Designing a minibinder for LolB

The starting design is a 63-residue minibinder, with two helices and a strand between them, for which modelling finds no dependable placement on its target, the bacterial outer-membrane lipoprotein LolB. All structures and binding effects here are predictions from computer-generated interfaces, not measurements.

Target sequence: MSVRVESDRAETPPQAFAAGFELTGNAQTGELTLYTPLGTTAAALSWSAQTALMRTNGDVRSFASLDALIEQAVGTEIPVAALFAWLAGDDMRAAGWSADLSQRADGRLTARRTEPPPITELRLVLEK

Starting sequence: SFEEQAQAFVRQAIAVAIALLMRSSKGGNVHYRFRQEVEFESEEDRRRFEEAFERAVEELARQ

Each mutant is built on, and compared with, the working design, meaning the best so far. Swaps are always in the binder, and the residues they contact belong to the target.

Q: Do L21F in the first helix and Q36D in the strand improve, impair or maintain predicted binding?

A: They likely impair it. Neither version settles into a reliable pose, so contacts cannot explain the decline. The starting design stays.

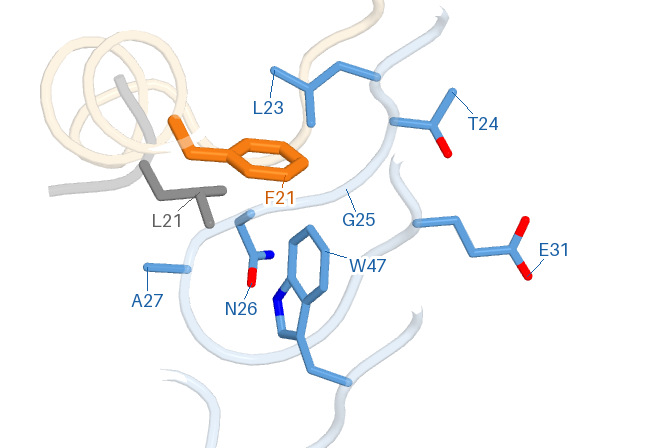
L21F near target Leu23, Asn26 and Trp47, with the old side chain gray, the new one orange and target residues blue. Dashes in these pictures mark polar contacts in a single prediction; the text follows the consensus of the predictions, so the two can differ.

Q: Should I expect F9M in the first helix and Q36A in the strand to boost binding?

A: Yes, a large boost is predicted. The binder now has a defined pose: Met9 rests against target Phe17, and Ala36 hydrogen-bonds backbone to backbone with target Ala19. Flexible methionine and small alanine may let helix and strand seat together, though their contributions are not separated. Both enter the working design.

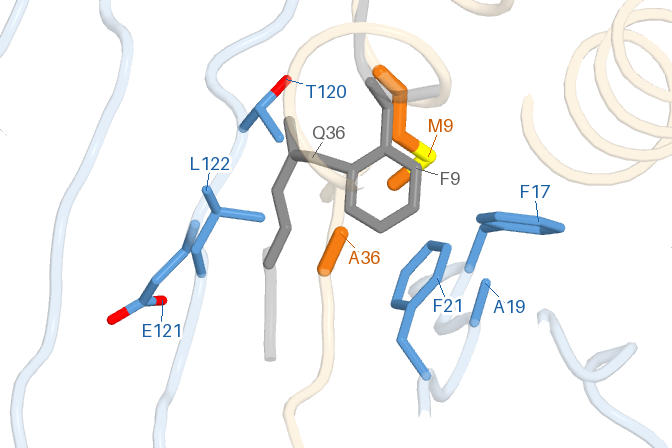
Q36A and F9M near target Phe17, Ala19 and Leu122, with the old binder laid onto the new pose.

Q: Assume L21M and, in the second helix, F53I are introduced. Is binding predicted to drop?

A: Yes, it is. Met21 keeps leucine's partners, target Leu23, Asn26 and Trp47. Ile53 still meets target Phe17 but no longer reaches Ala19, and backbone bonds to target Arg123 and Val125 disappear. Losing the broad ring may loosen the fit. Neither swap is kept.

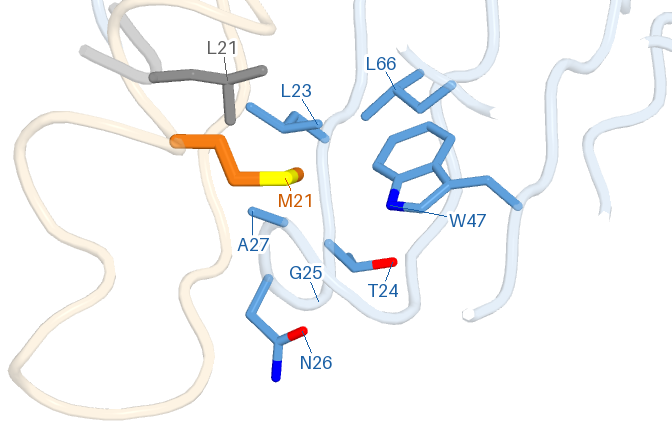
L21M beside target Leu23, Asn26 and Trp47.

Q: Is A36S predicted to bind more tightly, and so worth synthesizing?

A: No, it is predicted to bind worse. Ala36 pairs with the backbone of target Ala19, whereas Ser36 bonds to the backbone of Ala18, and the pose shifts. The added hydroxyl may favor a competing hydrogen bond that disturbs strand pairing. Alanine stays.

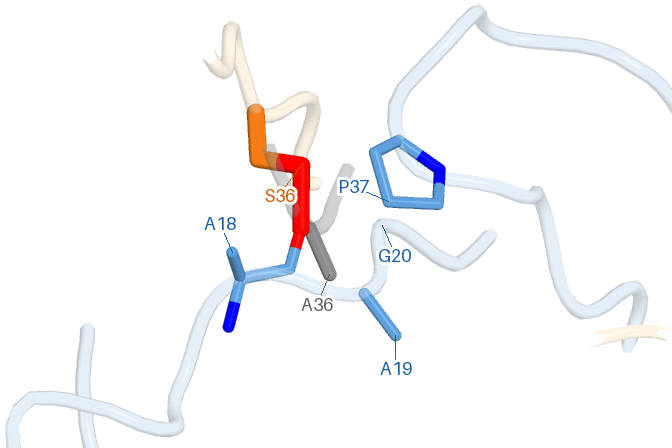
A36S near target Ala18 and Ala19, with the old binder laid onto the new pose.

Q: Would L21F, the loop swap E41P and the second-helix swap R62L be a step backward?

A: Yes, predicted binding worsens. Phe21 adds target Thr24 and Gly25 to leucine's contacts, and position 41 only grazes target Gln15 either way. Leu62, being uncharged, gives up arginine's salt bridge to target Asp59, a plausible cost. All are set aside.

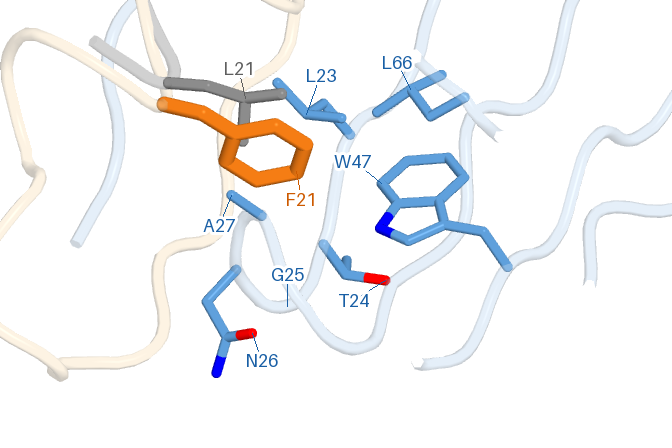
L21F beside target Leu23, Thr24, Gly25, Asn26 and Trp47.

Q: Does E37N in the strand improve, impair or maintain predicted binding?

A: It likely impairs it. Asn37 preserves the backbone bond to target Glu121 and removes a like-charge pairing with that residue, but loses the Ala16 contact and the salt bridge to Arg123. The attraction apparently outweighs the repulsion, so Glu37 stays.

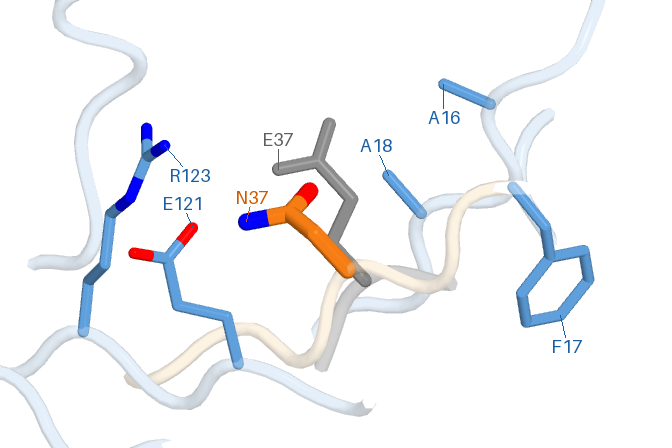
E37N near target Ala16, Glu121 and Arg123.

Q: Should I expect a boost from R23S in the first helix with F49M and L60R in the second?

A: No, expect a decline. Short Ser23 still touches target Phe84 but loses arginine's contact and hydrogen bond with Leu87. Met49 stays against target Phe17, and Arg60 adds Ala73 to its Met54 contact. The lost hold on Leu87 is one possible cause. None is retained.

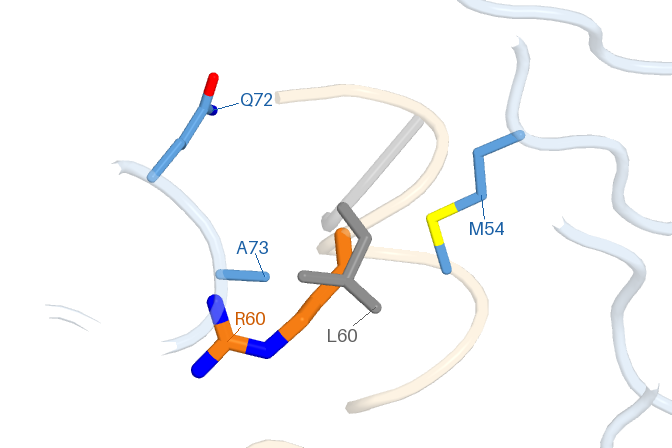
L60R near target Met54 and Ala73.

Q: Assume Q12L is introduced in the first helix. Is binding predicted to drop?

A: No, it is predicted to rise. Gln12 lies against target Trp97 and Arg113, while Leu12 nestles among Ile78, Leu83, Trp97 and Leu122. This greasy pocket plausibly prefers a hydrocarbon to an amide that needs hydrogen-bond partners. Q12L joins the working design.

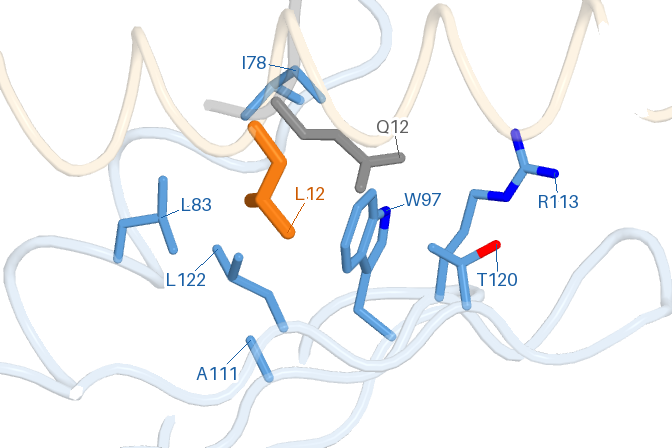
Q12L among target Ile78, Leu83, Trp97 and Leu122.

Q: Is F34H in the strand with R46H in the second helix worth synthesizing, judging by predicted affinity?

A: No, it is expected to bind far worse. Phe34 fits against target Phe21, Leu124 and Leu126. More polar His34 keeps Phe21 but trades the leucines for Met1. His46 abandons arginine's contacts with target Gln15, Ala16 and Phe17. The pose shifts, perhaps because both ends of the strand lose support. Both swaps are discarded.

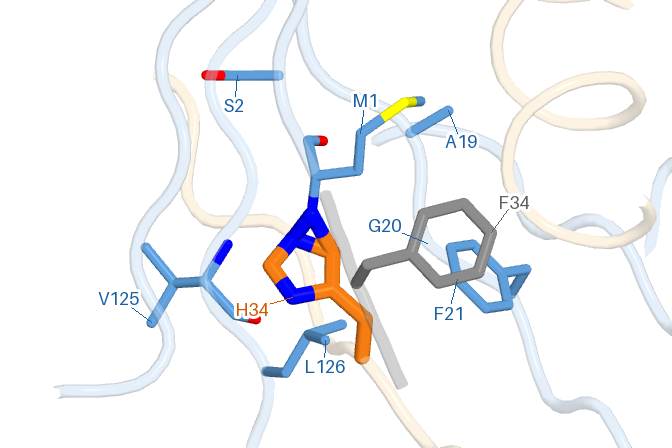
F34H near target Met1, Phe21 and Leu126.

Q: Would Y32I and V38I in the strand, with A61V in the second helix, be a step backward?

A: No, they are a predicted step forward. Ile32 keeps its backbone bond and contact with target Leu23, though it loses Leu126. Ile38 retains its backbone bond to target Phe17 and adds side-chain contact there and at Leu122. Val61 reaches target Met54 and Val60 as well as Thr56 and Asp59. Slightly larger hydrophobic groups at 38 and 61 may fill gaps, but the credit belongs to the set, which is carried forward.

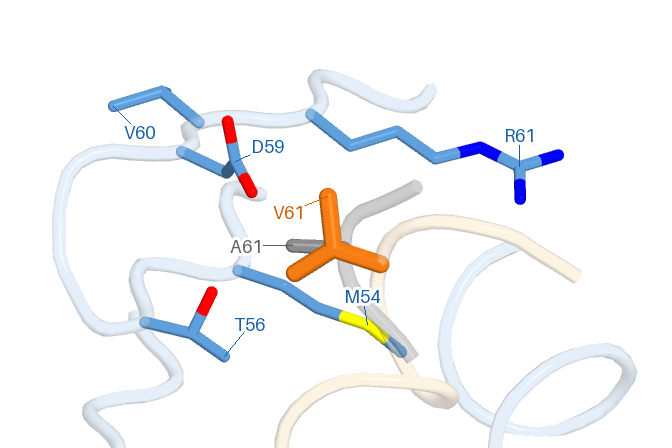
A61V beside target Met54, Thr56, Asp59 and Val60.

Q: Do A8L in the first helix and E50H in the second improve, impair or maintain predicted binding?

A: They likely maintain it. Leu8 extends beyond target Arg113 to Trp97, Thr120 and Leu122, and His50 adds Pro37 to its Phe17 contact. The extra contact brings no clear gain, and the working design is unchanged.

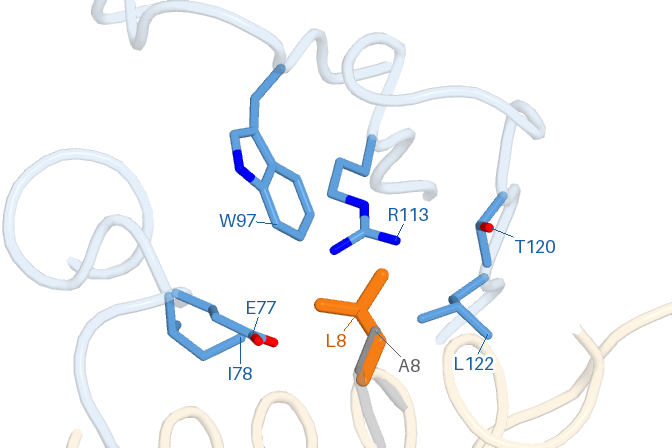
A8L near target Trp97, Arg113, Thr120 and Leu122.

Q: Should I expect M9F, the loop swap N29D and F34A to boost binding?

A: No, a decline is predicted. Phe9 stays on target Phe17 but exchanges Leu122 for Ala19, while Asp29 preserves asparagine's contacts with Gly25 and Asn26. Ala34 remains paired with target Phe21 but falls short of Leu124 and Leu126. Poorer filling of this hydrophobic surface may be responsible. None is adopted.

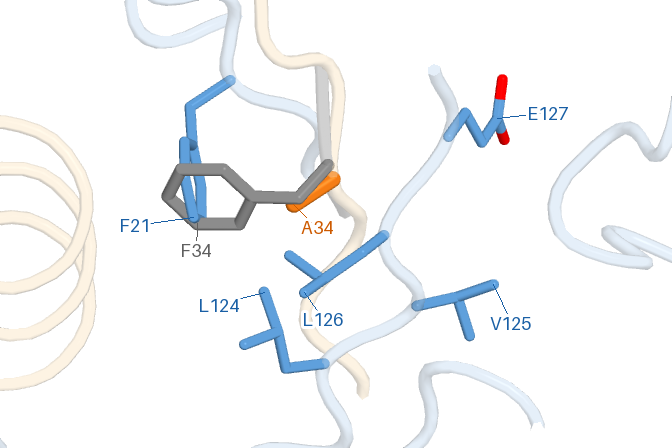
F34A near target Phe21, Leu124 and Leu126.

Q: Assume F49W is introduced in the second helix. Is binding predicted to drop?

A: Yes, a drop is expected. Either ring touches target Phe17, but with tryptophan, binder Ile38 loses its side-chain contact there and binder Gln5 loses its hydrogen bond to target Thr120. The bulkier ring may crowd its neighbours. Phe49 stays.

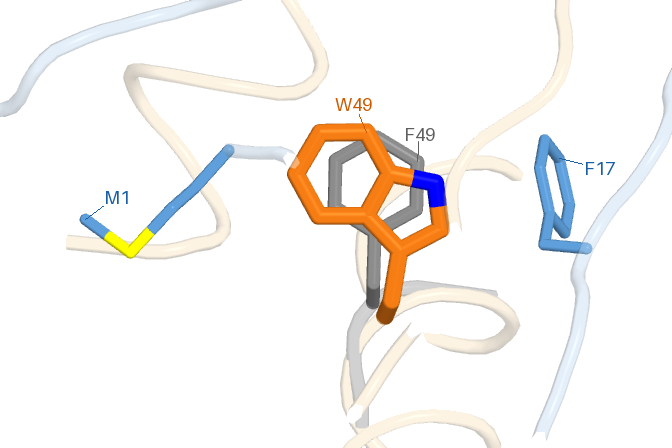
F49W near target Met1 and Phe17.

Q: Is the combination of R23Q, F34A and E50H worth synthesizing if my goal is higher predicted affinity?

A: No, its modelled binding is weaker. Gln23 moves arginine's contact and hydrogen bond from target Leu87 to Phe84. Ala34 loses target Leu124, and His50 again adds Pro37. Removing the ring at 34 may leave a hollow. The working design stands.

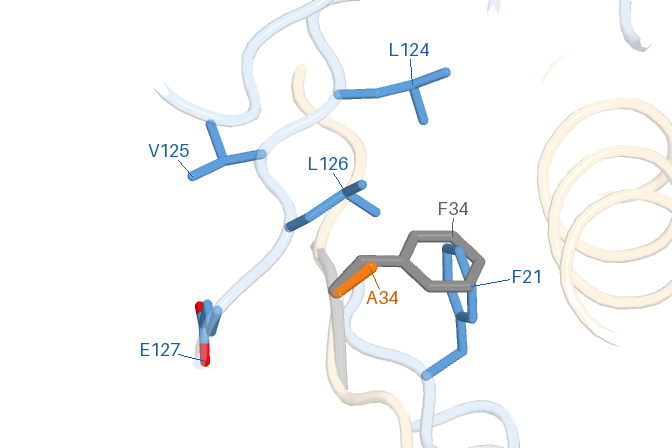
F34A beside target Phe21, Leu124 and Leu126.

Q: Would A8L with A15G, also in the first helix, and the loop swap E41D be a step backward?

A: No, the prediction is more like standing still. Leu8 again gains target Trp97, Thr120 and Leu122. Gly15 only brushes target Val74, where alanine rests firmly, and Asp41 gives up a faint touch on Gln15. Gains and losses may cancel, and nothing is carried forward.

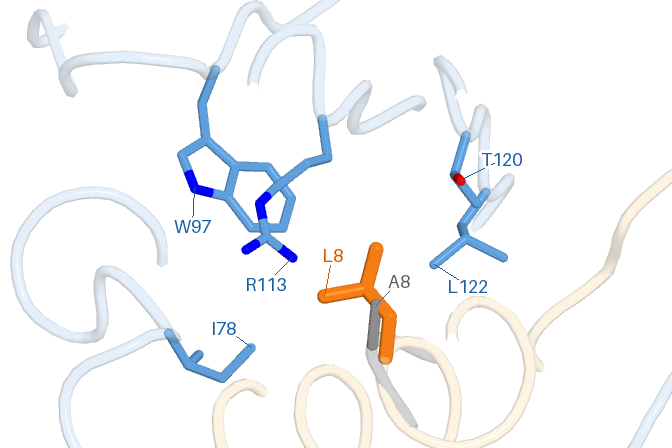
A8L beside target Trp97, Arg113, Thr120 and Leu122.

Q: Do R23Q and F34A together improve, impair or maintain predicted binding?

A: They likely impair it greatly. Gln23 still touches target Leu87, but its hydrogen bond moves to Phe84. Ala34 keeps its backbone pairing yet loses side-chain contact with target Phe21 and Leu126, again suggesting an unfilled space. Adding E50H softens the predicted loss, as the earlier mutant shows, though the contacts do not clearly say why. Neither swap is kept.

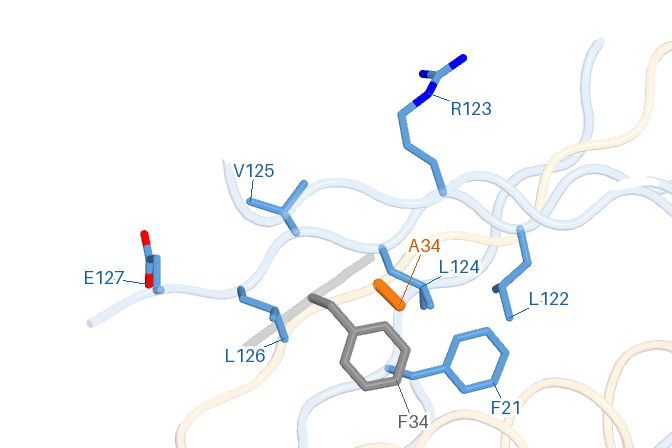
F34A near target Phe21, Leu124 and Leu126.

The best design overall carries F9M, Q12L, Y32I, Q36A, V38I and A61V. It has a confidently modelled interface and is predicted to bind far better than the start.

Final sequence: SFEEQAQAMVRLAIAVAIALLMRSSKGGNVHIRFRAEIEFESEEDRRRFEEAFERAVEELVRQ

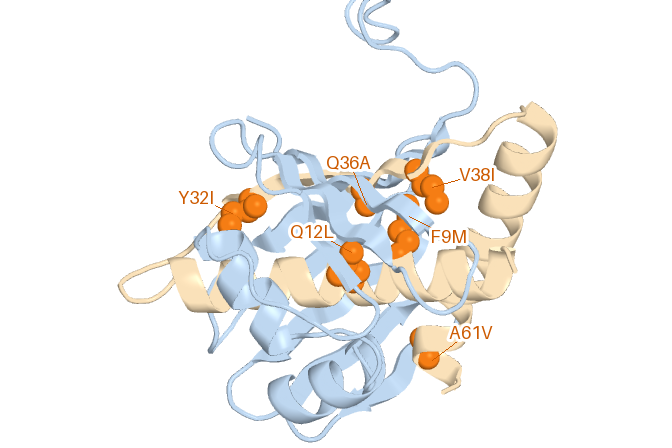
The final complex, with the target pale blue, the binder pale orange and side chains that differ from the start as orange spheres.

The predictions favor a binder whose strand pairs with the target's backbone along Phe17 to Leu23 and Arg123 to Glu127, while its first helix lies against a hydrophobic surface. The clearest preferences, each from a lone swap, are leucine at binder position 12 for the pocket by target Trp97, small nonpolar alanine at 36, acidic glutamate at 37 facing target Arg123, and phenylalanine rather than tryptophan at 49.

Combined swaps lend weaker support to flexible Met9, aromatic Phe34 and Phe53, and branched hydrophobic Ile32, Ile38 and Val61 in the binder. They also favor its long, basic side chains: Arg23 reaching target Leu87, Arg46 along target Gln15 to Phe17, and Arg62 facing target Asp59. The predictions argue against polar residues at 12 or 36, losing the charge at 37 and extra bulk at 49, and every mutant replacing Phe34 is predicted to bind worse. Added contact alone, as with Leu8, does not promise tighter predicted binding.